A nanobody against ureidoglycolate lyase, edit by edit

The starting design is a nanobody that sits against the bacterial enzyme ureidoglycolate lyase, covering a patch of strands and loops with its CDR2, its CDR3 and part of its framework. Every structure and effect on binding described here is predicted by a model, not measured in a laboratory.

The target: MVFEFVPKKLTKDSFKPFGQVIERDGAERILINQGTTERFHDLANIDIKSNNGFPMISIFRGQPRPEPIKIKMMERHPLGSQAFMPLQNKSYYIVVAEEAAEVGPEDLNIFFATGNQGVNYNRNIWHHPLLVSQKNHEFLVIDRGGLEDNCEEHWFTEKQGFAQLNIK

The starting nanobody: QWQLVESGGGLVQAGGSLRLSCTASGFTDFILAMGWYRQTAGNEREWVALIRSNGRTHYADSVKGRFTISRDNAKNTVYLQMNSLKPEDTAVYYCTAPVFGPSNSLKPYWGQGTPVTVSS

Modelled complex:
Amino acid sequence: MVFEFVPKKLTKDSFKPFGQVIERDGAERILINQGTTERFHDLANIDIKSNNGFPMISIFRGQPRPEPIKIKMMERHPLGSQAFMPLQNKSYYIVVAEEAAEVGPEDLNIFFATGNQGVNYNRNIWHHPLLVSQKNHEFLVIDRGGLEDNCEEHWFTEKQGFAQLNIK
Amino acid sequence: QWQLVESGGGLVQAGGSLRLSCTASGFTDFILAMGWYRQTAGNEREWVALIRSNGRTHYADSVKGRFTISRDNAKNTVYLQMNSLKPEDTAVYYCTAPVFGPSNSLKPYWGQGTPVTVSS
């Protein structure tokens, strides 16, 4: 079975069940350094310490997938959060589902994000790997390193079907 | 095909020292870090120390200042120097090496374990 989705606009309110949106709009703004610097304060809850985790900073460079974009799997990180901040002003897609023991294609929430918006996935939130619309779209990534397995994958079965993005 | 081989365990009196080693071979994927866990009978494995591919080290609070982890890249070998040993350090010590798998998952690989006994 094929589940069609039109991506929704990414907002802090709509994303609240899944994590935080990293953006200037609506942030607490503090002038520092004698008025020469605007601090957009405390945008995400980084959670990486469980089981003696350590923070990692990486850059992911994504490439677009063939259209129509099909969503056949989801992943989650049971030991920490994962933050993505785009490094170019390009739009991209975010696919999430609420924390649950199982996930199917009917459970997905699909967002359209601008290049001014990053996200932080809370621990154990189902999400799809990076989905970009343009070549060489890079992201600053903050996530957890450690000695334990921190990635659980679910590939949708033939009976479950898959989701497909309707982009016009 | 891949191996993690530990050595250096044994019997030692409290206050003594041991040096564990773990040699990795046959891995074709990127090893994020190498490290040590320990396990006593009937309990879950307890993390001890790790060394990242960039050389940074991390220690459990219970071993800080007594244990030192180091790496010889030429031999693909990680060492755990254990000083000022206490009876509560008695355990089977396991080497582990998490690698990135093909699904962008971090998959831990484990050695066979080397027993350490610290007598009072």
């Amino acid at each position: 079975m094929v589940f069609e989705f039109v991506p929704k606009k990414l907002t802090k309110d709509s994303f609240k069940p899944f994590g935080q949106v990293i953006e200037r709009d609506g942030a607490e703004r503090i002038l520092i350094n004698q008025g020469t610097t605007e601090r957009f304060h405390d945008l995400a809850n980084i959670d990486i310490k469980s089981n003696n985790g350590f923070p990692m900073i990486s850059i992911f460079r994504g490439q677009p997938r063939p259209e129509p974009i099909k969503i056949k799997m989801m992943e989650r990180h049971p030991l920490g959060s994962q933050a993505f901040m785009p490094l170019q002003n390009k739009s991209y897609y975010i696919v999430v589902a609420e924390e649950a023991a199982e996930v199917g294609p009917e459970d997905l929430n699909i967002f359209f994000a601008t290049g001014n918006q990053g996200v932080n996935y809370n621990r154990n939130i189902w999400h799809h790997p990076l989905l970009v619309s343009q070549k060489n779209h890079e992201f600053l990534v903050i996530d957890r390193g450690g000695l334990e397995d921190n990635c659980e994958e679910h590939w949708f079965t033939e009976k479950q079907g898959f989701a497909q993005l309707n982009i016009k | 095909q891949w191996q993690l081989v530990e050595s250096g365990g044994g019997l030692v009196q409290a206050g003594g020292s041991l040096r564990l080693s773990c040699t990795a071979s046959g891995f074709t994927d990127f090893i994020l870090a190498m490290g040590w866990y320990r396990q006593t009978a009937g309990n879950e494995r307890e993390w001890v120390a790790l060394i990242r591919s960039n050389g940074r080290t991390h220690y459990a609070d219970s071993v800080k200042g007594r244990f030192t982890i180091s790496r010889d890249n030429a031999k693909n070998t990680v060492y755990l120097q254990m000083n000022s040993l206490k009876p509560e350090d008695t355990a089977v010590y396991y080497c582990t090496a998490p690698v990135f798998g093909p699904s962008n998952s971090l998959k831990p690989y484990w050695g066979q374990g080397t027993p350490v006994t610290v007598s009072s």

Numbering runs sequentially along each chain, with no antibody scheme. The binder's Y37, L50, T96 and P98 surround target L147, while L50, R52 and H58 rest on target F54 and W47 meets target N52. Binder Y37 also hydrogen-bonds to target E148. Along CDR3, S103 hydrogen-bonds to target E153, and S105 and P108 lie against target C151 and D149. Each mutant is built on and compared with the best design so far, called the reference.

Computed for L106→Q: tighter binding to the target. The CDR3 leucine only grazes target G146, D149, N150 and C151, and glutamine adds equally light contact with target M56, R144 and G145. A polar side chain may suit this backbone-rich stretch better than a greasy one. The mutant becomes the reference.

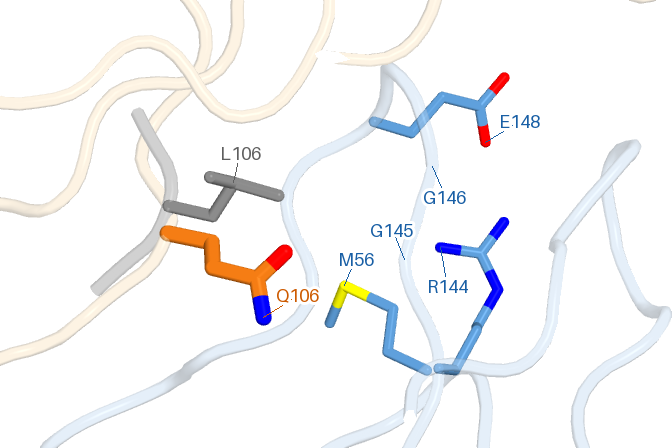
L106→Q, with the old side chain gray, the new one orange, and target M56, R144, G145 and G146 blue. Dashes in these pictures mark polar contacts in a single prediction; the discussion ignores those that don't recur across predictions.

A33→Y, L50→W, P98→W and P108→Y on the target: probable severe impairment. The original residues, spread over all three CDRs, lie by target F54, L147, E148 and D149, and the mutant cannot be placed reliably. Four large aromatics may overfill the interface, though none can be blamed alone. The reference stands.

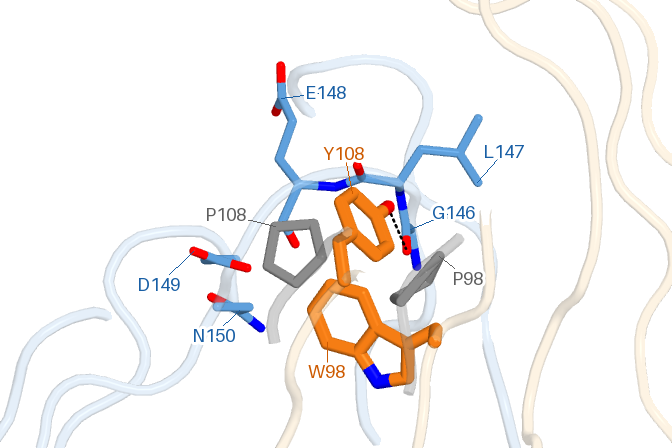
P108→Y and P98→W beside target L147, E148 and D149.

Under S103→R, the predicted affinity of this binder hardly moves. The CDR3 serine's hydrogen bond to target E153 gives way to packing and a salt bridge with the same glutamate. The charge pair perhaps only repays the cost of ordering and desolvating a long side chain. Serine stays.

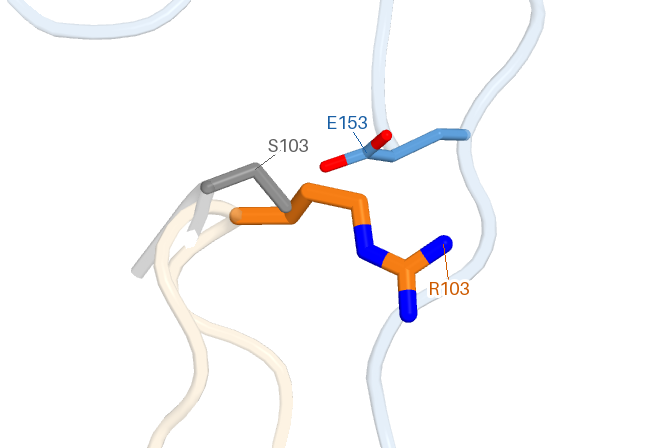
S103→R beside target E153.

Computed for L32→I with R52→L: much weaker binding. In the reference, L32 of CDR1 leans on target M56, while R52 of CDR2 lies on target F54 and hydrogen-bonds to the backbone of target P55. The mutant has no dependable binding geometry, so this pair alone cannot show which loss matters. Neither edit is kept.

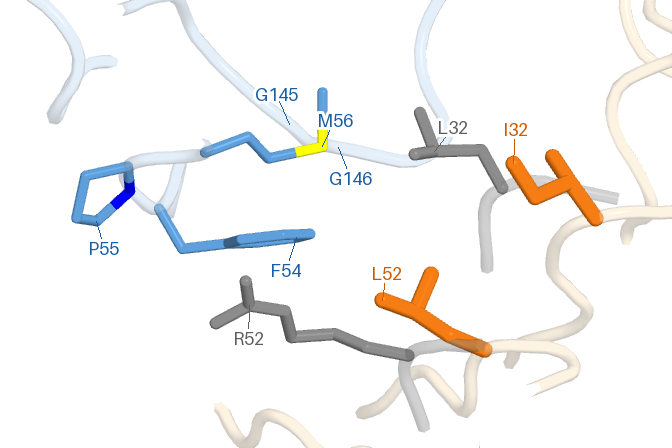
R52→L and L32→I near target F54, P55 and M56.

L32→I, R56→V, H58→Q and P98→V on the target: probable improvement. In CDR1, I32 loosens its contact with target M56, and the unedited A33 settles onto target F54. In CDR2, position 56 still has no lasting contact, while Q58 brushes target N52 and G53 as well as F54. In CDR3, V98 takes over proline's contact with target L147. No single edit earns the credit, and all four enter the reference. The tolerance of I32 here points to R52→L as the likelier problem in the previous mutant.

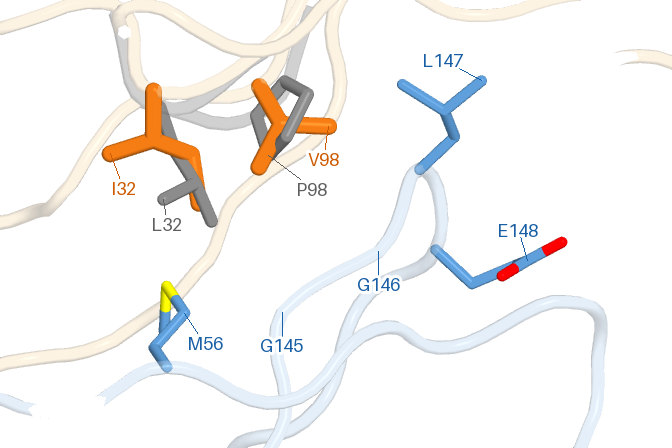
P98→V and L32→I near target M56, G146 and L147.

Under G35→M, the modelled affinity moves downward. The CDR1 glycine scarcely reaches target L147, whereas methionine presses on both it and target G146. Binder V98, P108 and W110 gain contacts there too, but Y37 loses its hydrogen bond to target E148, L50 leaves target L147, and P108 leaves target D149. The added bulk seems to displace the target loop from its seat, and glycine is retained.

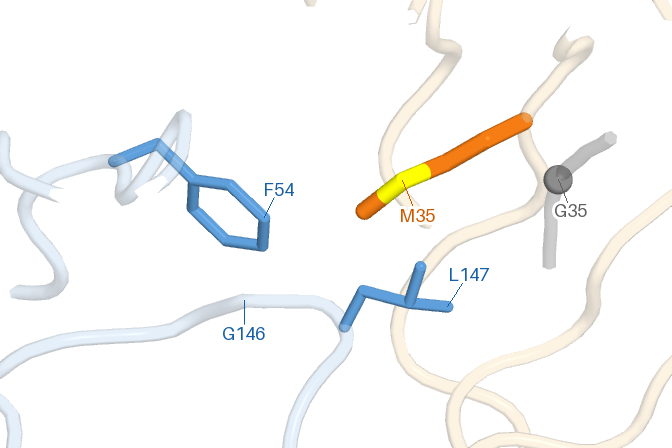
G35→M with target F54, G146 and L147.

Computed for R52→H: weaker binding to the target. Histidine still lies against target F54 but lacks arginine's hydrogen bond to the target P55 backbone. The shorter, mostly neutral ring may be a poor substitute for arginine's reach and charge. The reference keeps R52.

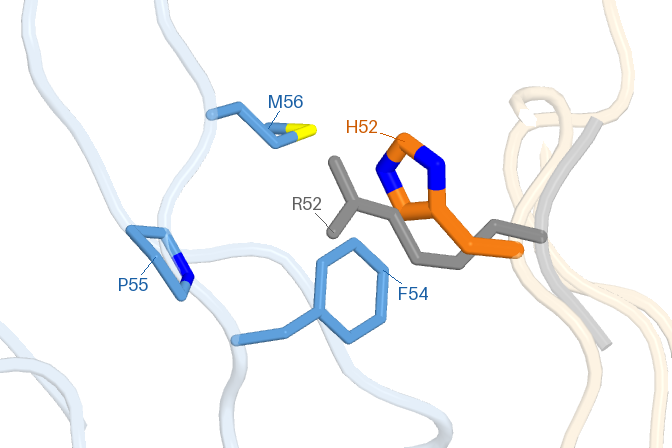
R52→H with target F54, P55 and M56.

A33→V and P108→A on the target: probable improvement. In CDR1, valine reaches both target F54 and L147 where alanine meets only F54, and neighbouring I32 closes onto target M56. In CDR3, A108 keeps proline's contacts with target E148 and D149 and adds a backbone hydrogen bond to the latter, plausibly through the amide hydrogen that proline lacks. Either edit could be responsible, and both are carried forward.

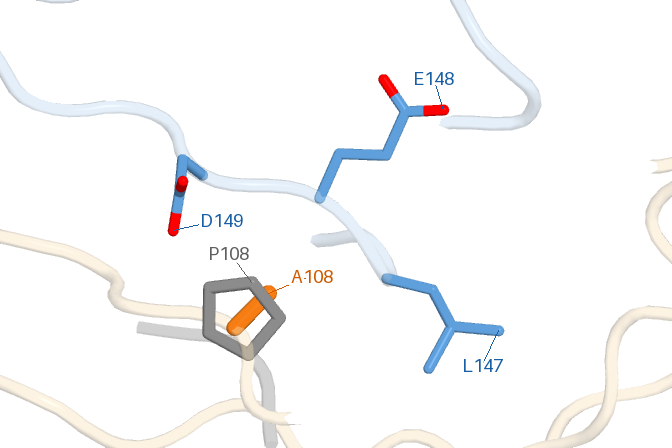
P108→A beside target L147, E148 and D149.

Under I32→L, Q58→P, N104→S and S105→T, the expected affinity falls. Position 32 stays on target M56, but P58 gives up glutamine's faint contacts with target N52 and F54. In CDR3, position 104 trades packing against target F60 for a glancing touch on target E75, while T105 adds target E153 to serine's contact with target C151. The losses may outweigh that gain, and the set is dropped.

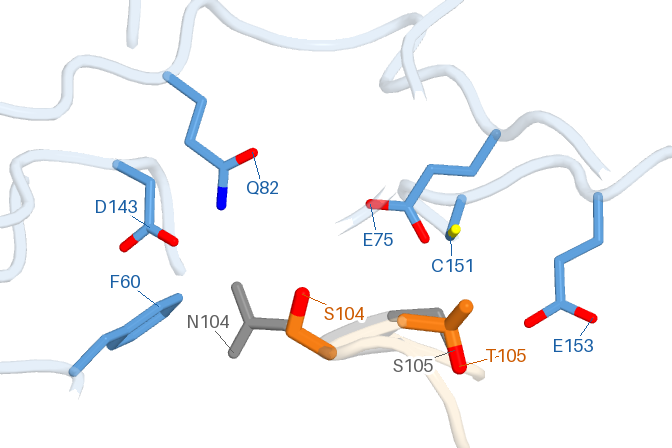
S105→T and N104→S among target F60, E75, C151 and E153.

Computed for Q106→G: essentially unaltered binding. In the current reference, Q106 hydrogen-bonds to the backbone of target R144 and rests on target N150. Glycine loses both, keeping only a backbone-to-backbone bond with that asparagine. The earlier gain at this position may therefore owe more to removing leucine than to adding glutamine. Q106 remains.

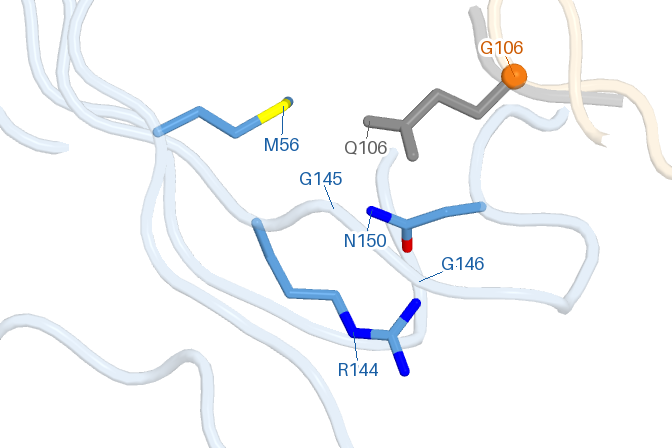
Q106→G with target R144, G145, G146 and N150.

L50→N and Q58→M on the target: probable improvement. In CDR2, N50 keeps leucine's contact with target L147 but releases target F54, while M58 packs against that ring, which glutamine only skims. Binder I32 also slips off target M56. Methionine's flexible, sulfur-bearing chain is a natural partner for an aromatic ring and may explain the gain, though the edits are not separated. Both join the reference.

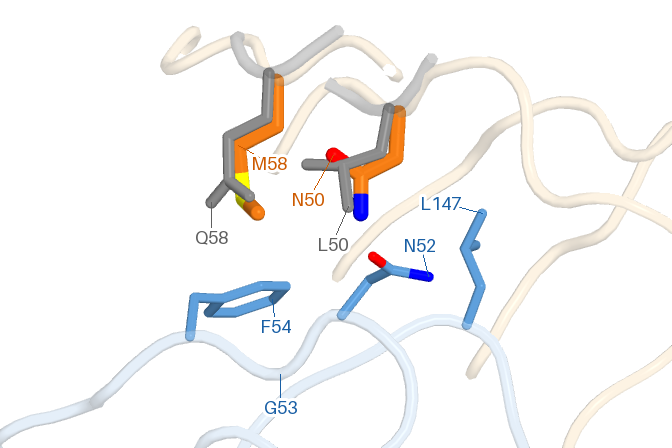
L50→N and Q58→M with target N52, G53, F54 and L147.

Under N50→Y and A108→S, the predicted affinity drops sharply. Tyrosine reaches target F54 as well as L147, and serine swaps packing on target D149 for an extra hydrogen bond to it. Meanwhile binder M58, T96 and Q106 lose their packing against target F54, L147 and N150, respectively. The large ring may crowd its neighbours, but serine could contribute too. Both edits are discarded.

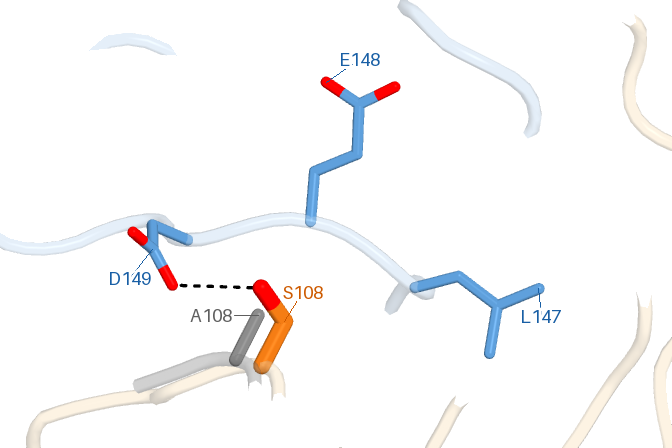
A108→S beside target L147, E148 and D149.

Computed for V98→K with A108→K: much weaker binding. Replacing two small nonpolar CDR3 residues, the lysines hydrogen-bond to the target backbone from G146 to E148, and K108 forms a salt bridge with target E148. However, position 108 lets go of target D149, T96 leaves target L147, and Q106 loses its hydrogen bonds to target R144 and N150. Long, charged chains around a leucine probably cost more than their new bonds return. The reference is unchanged.

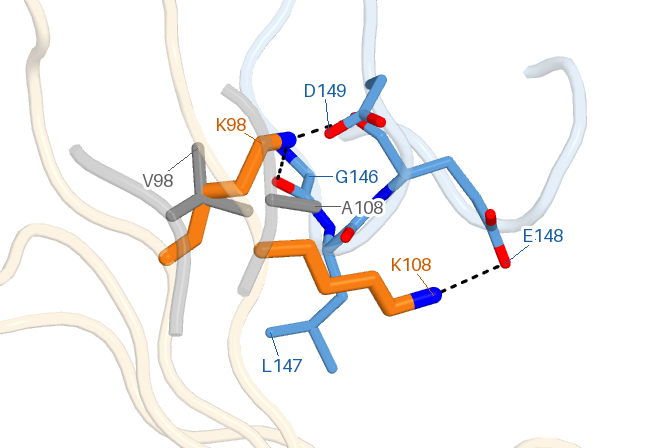
A108→K and V98→K along target G146, L147, E148 and D149.

S103→T and K107→L on the target: probable impairment. In CDR3, threonine packs against and hydrogen-bonds to target E153, which serine now only grazes, while position 107 stays at the fringe of target D149. These contacts do not explain the result, although losing a positive charge near an acidic loop might. Neither edit is adopted.

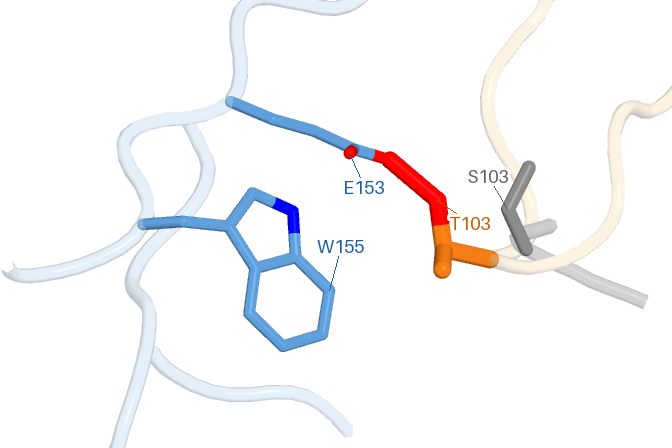
S103→T with target E153 and W155.

Under M34→K, R52→I, Q106→N and A108→N, the modelled affinity moves far downward. In the reference, M34 of CDR1 lightly touches target L147, R52 covers target F54, and Q106 and A108 bond to target R144, N150 and D149. The mutant finds no convincing placement. Position 34 usually points into a nanobody's core, where lysine would be unwelcome, but the loss of R52 is also suspect. All four are left behind.

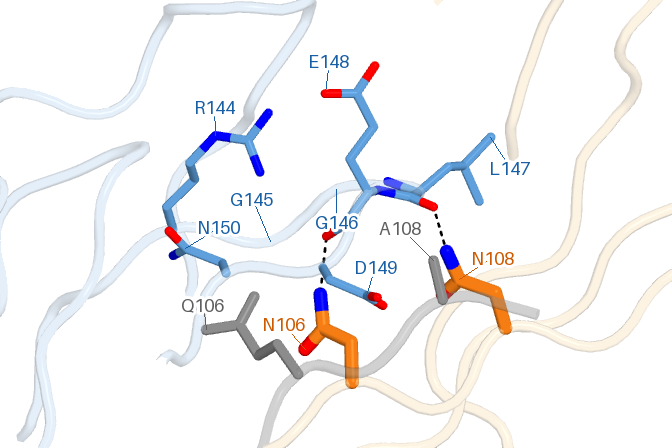
Q106→N and A108→N along target R144 through N150.

Computed for F100→L, S103→E, S105→T and A108→G: weaker binding. Within CDR3, L100 loses a faint touch on target M56, and G108 keeps the backbone bond to target D149 but no longer packs there or on target E148. E103 and T105 both press on target E153, and binder I32 and N104 pick up target M56 and F60. Repulsion between the glutamates, or the missing alanine methyl, may outweigh these additions. The reference holds.

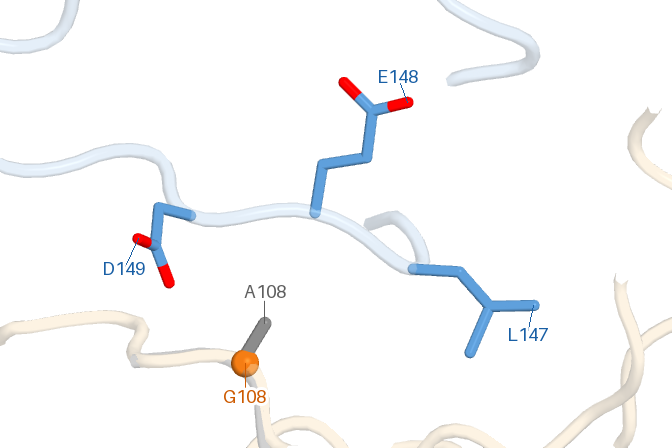
A108→G beside target L147, E148 and D149.

R52→V on the target: probable severe impairment. Valine still contacts target F54, while binder S103 gains a hydrogen bond to target E153 and A108 loses its packing on target D149. These shifts hardly explain so large an effect. The bond to target P55 is already absent from this reference, so arginine's value may lie in its length or in a flat, charged group beside the aromatic ring. R52 stays.

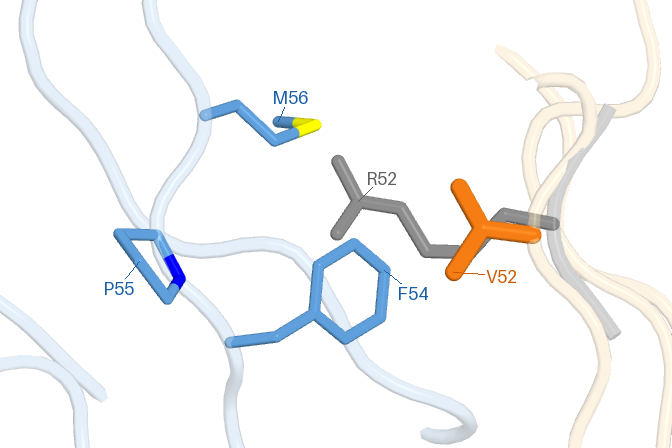
R52→V with target F54, P55 and M56.

Under N50→L and Q106→H, the expected affinity stays about level. Leucine regains target F54 alongside L147. Histidine keeps the contacts with target N150, drops the bond to target R144 and packs on target C151, which binder S105 gives up. The gains and losses may cancel, and the reference is not replaced.

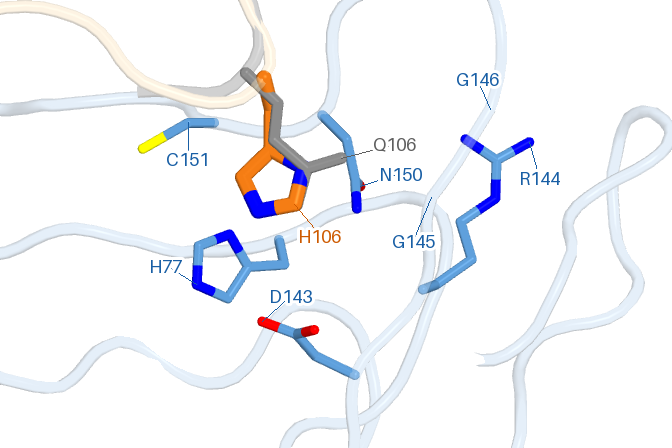
Q106→H among target R144, G145, N150 and C151.

The best design overall is the reference established by L50→N and Q58→M, and it is predicted to bind far better than the start, with a confidently modelled interface. Relative to the start, it carries L32→I, A33→V, L50→N, R56→V, H58→M, P98→V, L106→Q and P108→A.

Its sequence: QWQLVESGGGLVQAGGSLRLSCTASGFTDFIIVMGWYRQTAGNEREWVANIRSNGVTMYADSVKGRFTISRDNAKNTVYLQMNSLKPEDTAVYYCTAVVFGPSNSQKAYWGQGTPVTVSS

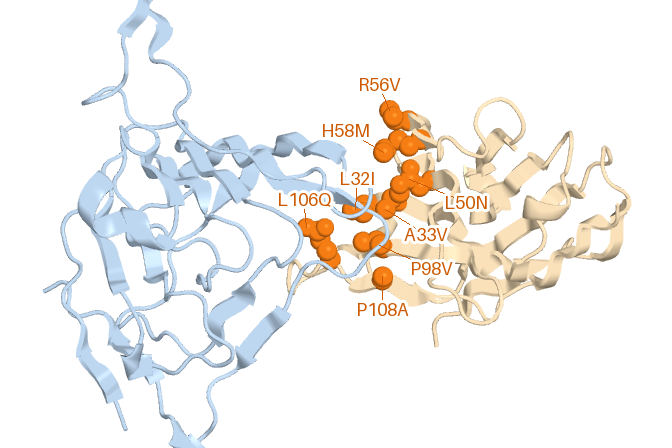
The final complex, with the target pale blue, the binder pale orange and the side chains that differ from the start as orange spheres.

The predictions favor a binder that fits closely around target F54 and L147 without crowding them. Target L147 is held by framework Y37, which also bonds to target E148, and by modest side chains at binder V33, N50, T96 and V98, with glycine leaving room at 35. Target F54 is covered by binder V33, M58 and R52. That arginine is the clearest preference, since every mutant replacing it is predicted to bind more weakly. Along target E148 to C151, the favored CDR3 has a small alanine at 108 and a polar or minimal residue at 106, both bonding through their backbones.

The predictions disfavor methionine at binder position 35 and, on the less certain evidence of combined edits, large aromatics around target L147 or lysines at binder 98 and 108. An extra hydrogen bond or salt bridge is no assurance of tighter predicted binding here, especially when existing contacts are lost to make room for it.